# Fitting a helical minibinder to a pentapeptide repeat protein

How do you grip a surface where greasy side chains sit right beside charged ones? Covering a nonpolar patch releases water, but covering a charge is costly unless you bring it a partner. That is the problem posed by our target, a pentapeptide repeat-containing protein from Rothia, possibly just one domain of it.

Here is the target: ASFEGNAGFFRSSFGGNASFFRADFAGVTEFREAVFEGHAGFDAATFYGDAYFSRATFEGLAGFRDAAFEAGAEFYGASFVQTADFCDSSFVKSPPLFVAEGADSGEMRRARFATLSTGSEATGQEAHNFAVYEGSQPIPLGTARLNGVGCRIPVGAVLFDPASWDERQKGYTRMSEPAQ

And here is the starting binder, 69 residues long: SAIEEFRRLRSVEERAAFADRFLEYIHFYRPSGAEPPADQQGFAELSEEQLEELWPLVRDFLRELRRAR

Predicted complex (target, then binder):
């Protein structure tokens, strides 16, 4: 698909699998606060303008294999409930932001990555993958641990336990310290 | 194998169709364990190592396709 101008999906909800494979986003791409209830595929997509995924929720797999970000890419405050896959992605001008200070509150908005079991039996999911394409700006990685599970995720991001959802709080109650 | 199939494909259209099915498989069917469509069953027969071998071939093709625009 091709989006000639800005693509606006602020607070949109996608009930099934969302396919943007090989899509061209010519302008600003707006997915802030979007909810992807199924798997979301952005593999081989090109984002020519700034791409905003901050505070989005990916309930299924979030696929960005070979995605190219020609401008800024923001993922701070996003939640990745299953595998986040950035294998061979390219961040041409600047590293993506997985952490940022909130403008109104000053609090840190950190991307959150679910703890995943290795192997397929527990969840049917792969580990998160942040190995960018040769020549890309890097995704700086650290290690975070939760419930005895260590995971390499972006520096300053956190792990969370998806089983710790508390309906009263509308949030996850078990999170790691930020990855270092 | 699906790897040998990709290497034998000659046309851009056939390779692109193969690539689209592969992307759909690795993100929409493999994670859920759902049975894939018949034209993706060859991917389900691949081991993890074979999927990792196939990905760079598909990736390089997709990058060539992007550059040709």
């Amino acid at each position: 698909a091709s989006f000639e101008g800005n693509a606006g999906f602020f607070r949109s909800s996608f009930g099934g699998n969302a396919s943007f494979f090989r899509a061209d986003f010519a302008g600003v791409t707006e997915f802030r606060e979007a909810v992807f209830e199924g798997h979301a595929g952005f593999d081989a997509a090109t984002f020519y303008g700034d791409a905003y995924f901050s505070r989005a929720t990916f309930e299924g797999l979030a696929g960005f294999r070979d995605a190219a970000f020609e401008a800024g890419a923001e993922f701070y405050g996003a939640s990745f409930v299953q595998t986040a896959d950035f294998c061979d992605s390219s961040f041409v001008k600047s590293p993506p932001l997985f952490v940022a200070e909130g403008a109104d509150s000053g609090e840190m908005r950190r991307a959150r990555f679910a703890t995943l079991s290795t192997g397929s039996e527990a969840t049917g999911q792969e580990a998160h993958n942040f190995a960018v394409y040769e020549g890309s700006q890097p995704i700086p990685l650290g290690t975070a641990r939760l419930n005895g599970v260590g995971c390499r995720i972006p520096v300053g991001a956190v792990l969370f336990d998806p089983a710790s959802w508390d309906e009263r709080q509308k949030g996850y109650t078990r999170m790691s310290e930020p990855a270092q | 194998s699906a790897i040998e199939e990709f290497r034998r494909l000659r046309s851009v259209e056939e390779r692109a169709a193969f690539a689209d099915r592969f992307l759909e498989y690795i993100h929409f069917y493999r994670p859920s364990g759902a049975e894939p469509p018949a034209d993706q069953q060859g991917f389900a027969e691949l081991s993890e190592e074979q999927l990792e071998e196939l990905w760079p071939l598909v990736r390089d093709f997709l990058r060539e396709l992007r550059r040709a625009r």

The binder's helix 2 lies over the target's F21 and L61, while helix 4 faces its D66 and D88. Each step makes one or two swaps in the incumbent, the best design so far. Every structure and effect you will hear about is computed, from predictions assessed at the interface, and none is measured.

## The contact faces of helices 2 and 4

We begin with L23K and P31N. The binder's L23 rests on the target's F21 and D43, and P31 on its L61. Should both swaps be made, predicted recognition deteriorates sharply. No reliable pose emerges, and we cannot yet divide the blame.

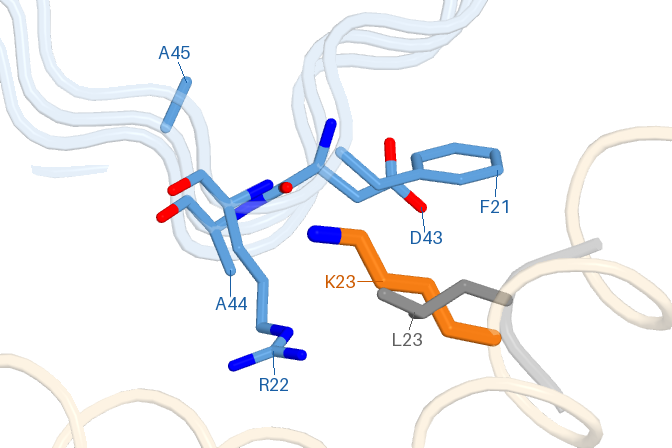
L23K, overlaid on the earlier pose near target F21 and D43, with the old side chain gray, the new one orange and target residues blue. Throughout, dashed lines are the polar contacts of just the one model drawn; only those that persist from model to model count as bonds in the text.

Next is R66E. This arginine hydrogen-bonds to the target's T46 and the backbone of its A44 and D66, and forms a salt bridge with D66. If glutamate is introduced, modelled binding weakens greatly. The binder finds no convincing placement, probably because an acid now faces oxygens that need hydrogen-bond donors.

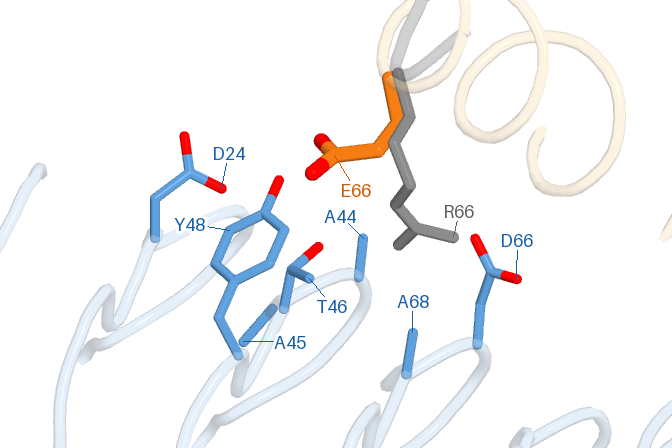
R66E, overlaid on the earlier pose near target A44, T46 and D66.

Now take L23K alone, replacing the leucine against the target's F21 and D43. What it produces is much weaker predicted binding. The pose is again uncertain, so this swap suffices without P31N. Despite the nearby acid, lysine seems a poor substitute for leucine's nonpolar cover.

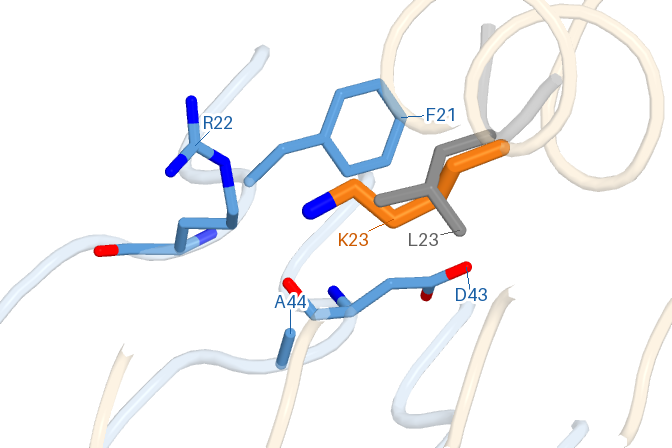
L23K, overlaid on the earlier pose near target F21, R22 and D43.

R30S and R59M remove arginines that form salt bridges with the target's E126 and D88 respectively; R59 also leans on its D66 and Y133. Should both go, computed recognition falls steeply. No dependable pose remains. Lost charge pairing is plausible, though neither swap is isolated.

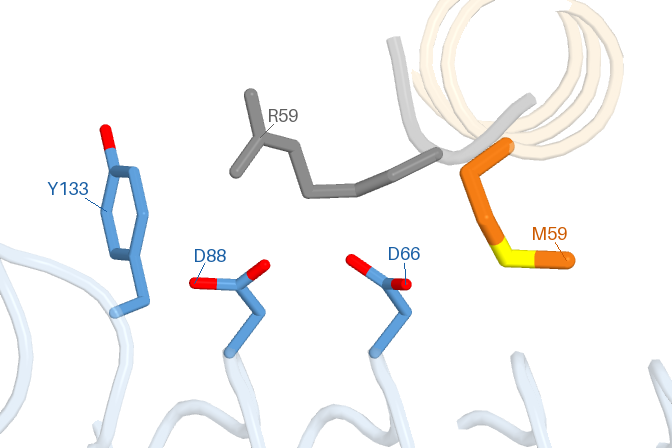
R59M beside target D66, D88 and Y133.

## The rim and the acidic patch

Consider S32E with E48P. The binder's S32 only grazes the target's H39, while E48 sits near a like charge, the target's E126. If the pair is introduced, predicted binding improves. E32 now lies against H39 and hydrogen-bonds to it, and P48 makes no lasting contact. Longer reach, relief of repulsion or both may help. We carry both swaps into the new incumbent.

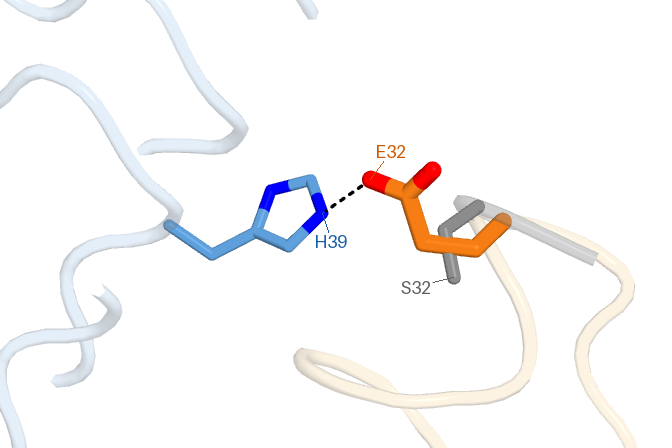
S32E beside target H39.

R59Y replaces the arginine that meets the target's D66, D88 and Y133. What it produces is far weaker modelled binding. Tyrosine hydrogen-bonds to the target's D43 and rests on its R65 and D66, but the D88 salt bridge is gone, as is the bond from binder W55 to D88. The arginine appears to support its neighbour too.

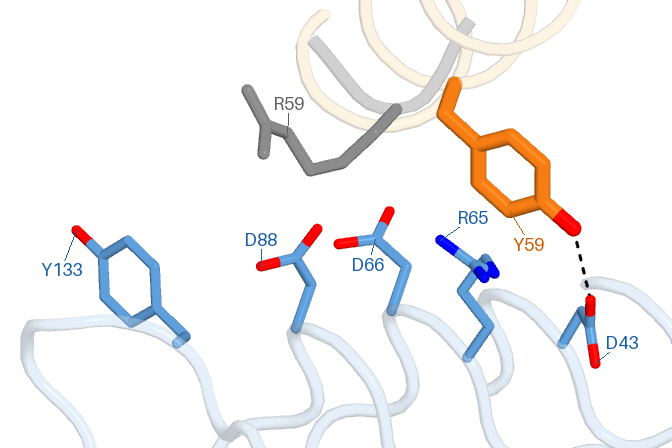
R59Y among target D43, R65, D66 and D88.

Then come H27Y and R66K. H27 touches the target's F21, D43, L61 and D85, hydrogen-bonding to D43; R66 ties into its A44, T46 and D66. Should both be made, predicted recognition deteriorates badly. Tyrosine keeps most of histidine's contacts. Lysine holds A44 and T46 but drops D66, and W55 loses its bond to D88. Positive charge alone may not suffice at 66, though tyrosine could share the blame.

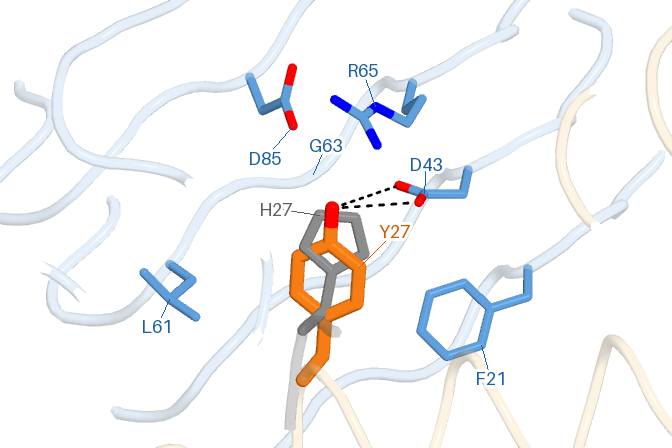
H27Y among target F21, D43, L61 and G63.

In I26V with R59L, the isoleucine merely brushes the target's D43, L61 and R65, while the arginine pairs with its D88. If both are introduced, computed binding weakens a great deal. Valine has no stable contact, leucine scarcely reaches the target, and W55 again lets go of D88. The resemblance to R59Y points toward the missing arginine.

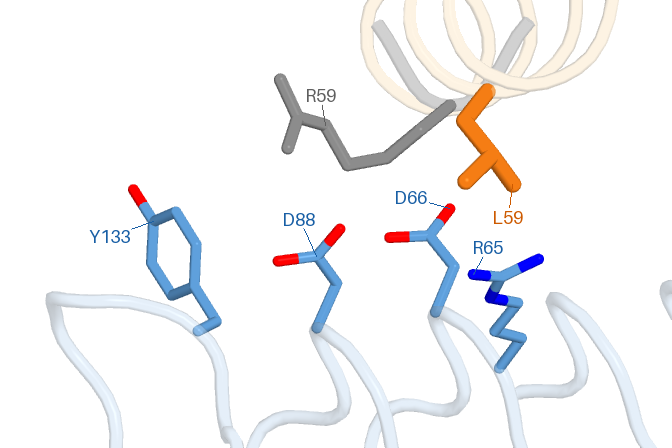
R59L near target R65, D66 and D88.

L23Y and R63A change the leucine on the target's F21 and D43, and an arginine that touches its Y133 and bridges to its D66. What they produce is much weaker predicted binding. With no trustworthy pose, we can only suspect crowding by tyrosine, the lost salt bridge, or both.

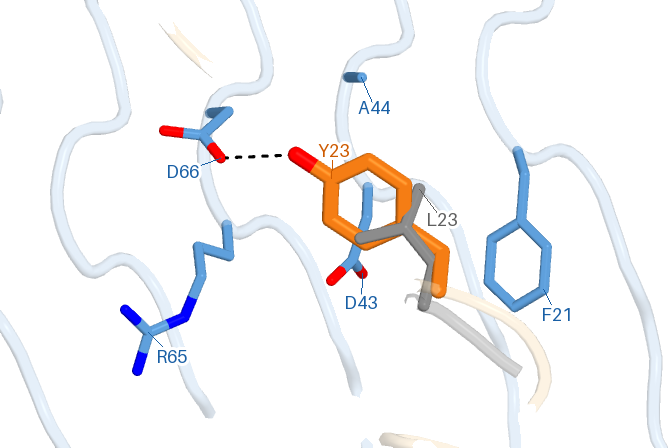
L23Y near target F21, D43 and A44.

## Around the target's R65 and D66

Now W55L. The tryptophan lies across the target's R65 and D66 and hydrogen-bonds to its D88. Should leucine take over, modelled recognition deteriorates severely. No clear pose survives. Leucine is hydrophobic, but it lacks the broad ring and the NH donor that this spot seems to need.

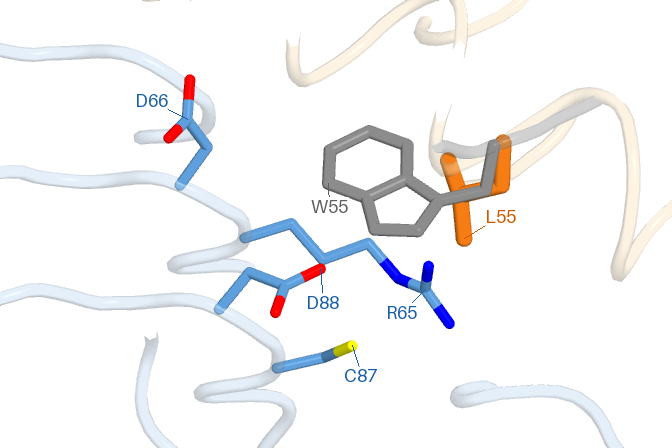
W55L, overlaid on the earlier pose near target R65, D66 and D88.

R30K alters an arginine that, in the incumbent, only skims the target's T123 and E126. If lysine is introduced, predicted binding stays about the same. It skims those residues and G124, suggesting that either base serves at this loose edge. The incumbent keeps arginine.

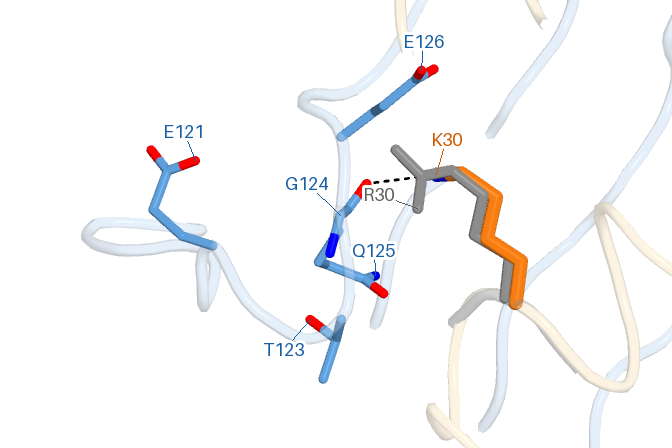
R30K near target T123, G124 and E126.

W55E with R69N replaces the ring on the target's R65 and D66, and the terminal arginine paired with its D24. What results is far weaker computed binding. Glutamate hardly meets R65, asparagine has no steady partner, and binder R59 shifts toward the target's D43 and R65. Given W55L, losing the ring could be explanation enough.

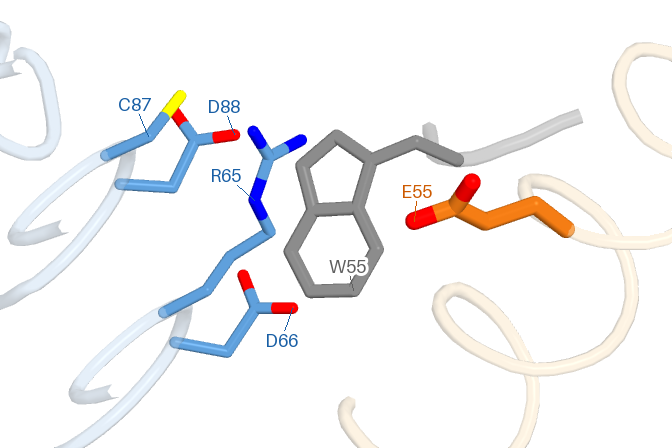
W55E near target R65, D66 and D88.

R66P takes out the arginine bonded to the target's A44, T46 and D66. Should it be made, predicted recognition drops sharply. Proline holds no contact, and the tail rearranges: binder R67 picks up T46, while R69 leaves the target's D24. Proline donates no hydrogen bonds and probably disturbs the helix as well.

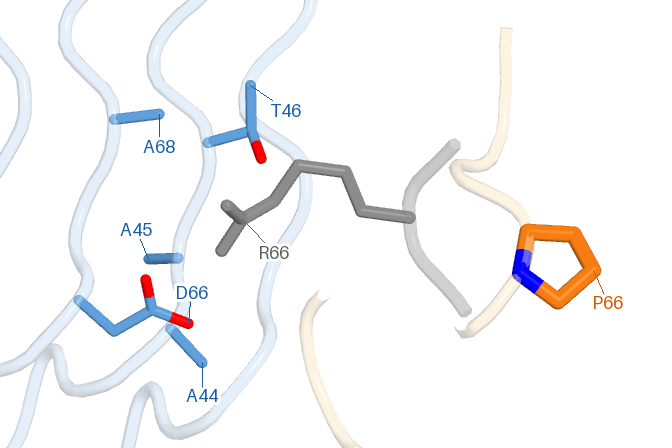
R66P near target A44, T46 and D66.

## Along helix 2 and back to helix 4

H27V changes the histidine that touches the target's F21, L61 and D85 and hydrogen-bonds to its D43. If valine is introduced, modelled binding improves. Valine keeps just F21 and L61, while binder L23 gains the target's R22 and binder F28 its A18. A compact nonpolar group may let the helix seat better, outweighing both the lost bond and R30's new proximity to the target's R65. V27 joins the incumbent.

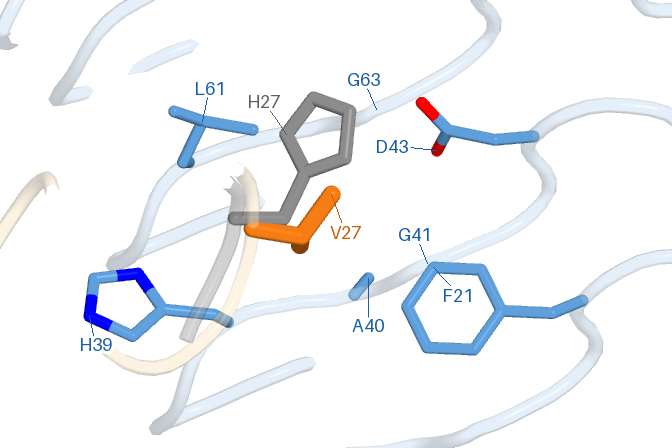
H27V among target F21, D43 and L61.

Next, R30Y with P31V. R30 now sits near that like charge, the target's R65, and P31 rests on its H39 and L61. What the pair produces is much weaker predicted binding. Tyrosine hydrogen-bonds to R65 and valine retains proline's partners, yet binder F28 loses the target's N17, A18 and S19. That loss may outweigh the local gain, and either swap could cause it.

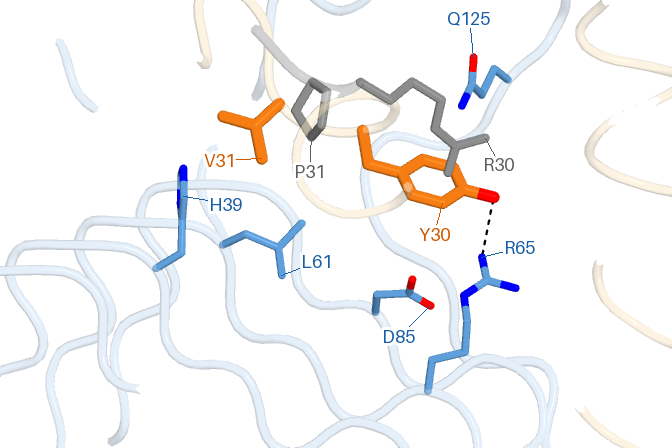
R30Y and P31V near target H39, L61 and R65, with the old binder overlaid on the new pose.

P31Q with W55H replaces the proline on the target's H39 and L61, and the tryptophan on its R65, D66 and D88. Should both be made, computed recognition deteriorates greatly. Glutamine keeps only L61, histidine only R65, and binder V27 slips off L61. A smaller ring apparently cannot span tryptophan's site, though the proline swap may contribute.

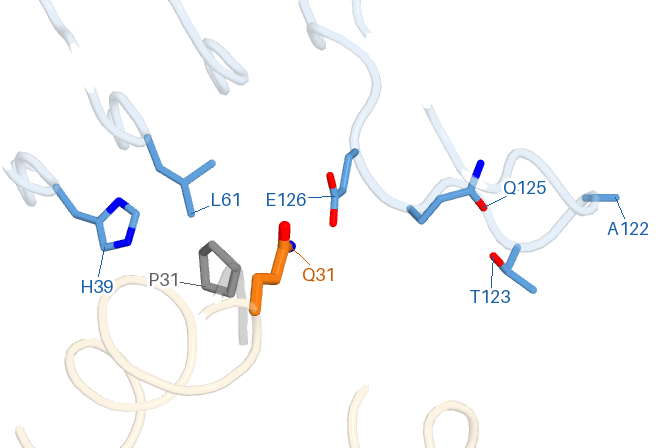
P31Q near target H39 and L61.

E14D shortens an acid that has no regular contact with the target. If it is introduced, predicted binding stays about the same. Aspartate makes no contact either, as you would expect away from the interface, and the incumbent retains E14.

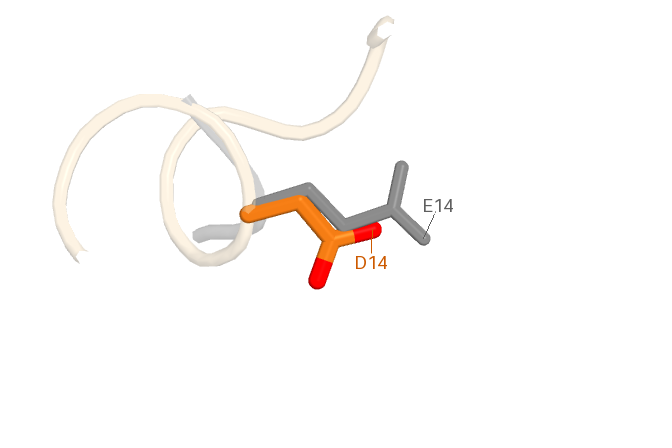
E14D, with no target residue close enough to draw.

R66H puts histidine in place of the arginine engaging the target's A44, T46 and D66. What it produces is far weaker modelled binding. Histidine only brushes the target's T46 and Y48. Shorter and mostly neutral, it presumably cannot match arginine's reach or charge.

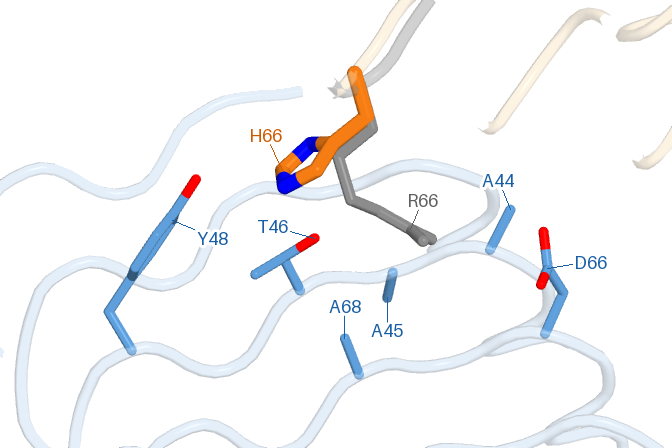
R66H near target T46, Y48 and D66.

## What this surface asks for

The best design carries S32E, E48P and H27V. It has a confidently modelled interface and is predicted to bind far better than the start.

Its sequence is: SAIEEFRRLRSVEERAAFADRFLEYIVFYRPEGAEPPADQQGFAELSPEQLEELWPLVRDFLRELRRAR

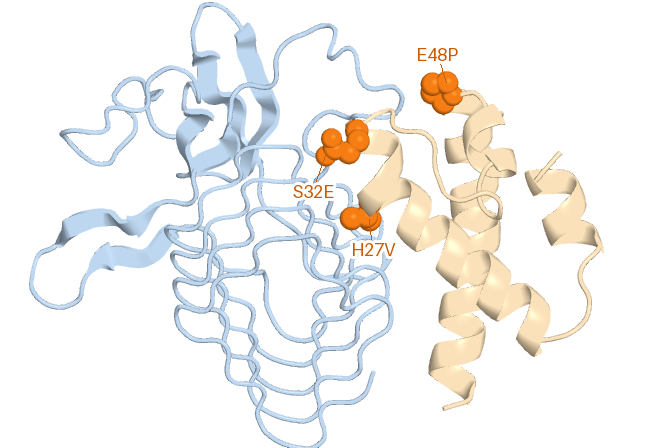
The final complex, with the target pale blue, the binder pale orange and side chains changed from the start as orange spheres.

On helix 2, the predictions favor nonpolar cover for the target's F21 and L61: leucine at binder position 23 and compact valine at 27. F28 and P31 complete that face, though neither was changed alone. At the rim, they favor E32 reaching the target's H39 together with removing the acid at 48.

On helix 4, they favor tryptophan at 55 and arginine at 59, both engaging the target's D88, and arginine at 66 for its A44, T46 and D66. Binder D20, R63 and R69 add salt bridges to the target's R22, D66 and D24, but their individual worth is untested. Positions 14 and 30 tolerate conservative swaps.

The predictions advise against lysine at 23, a smaller side chain at 55, and trading away the arginines at 59 and 66. They also suggest judging each new hydrogen bond by what happens to the contacts around it.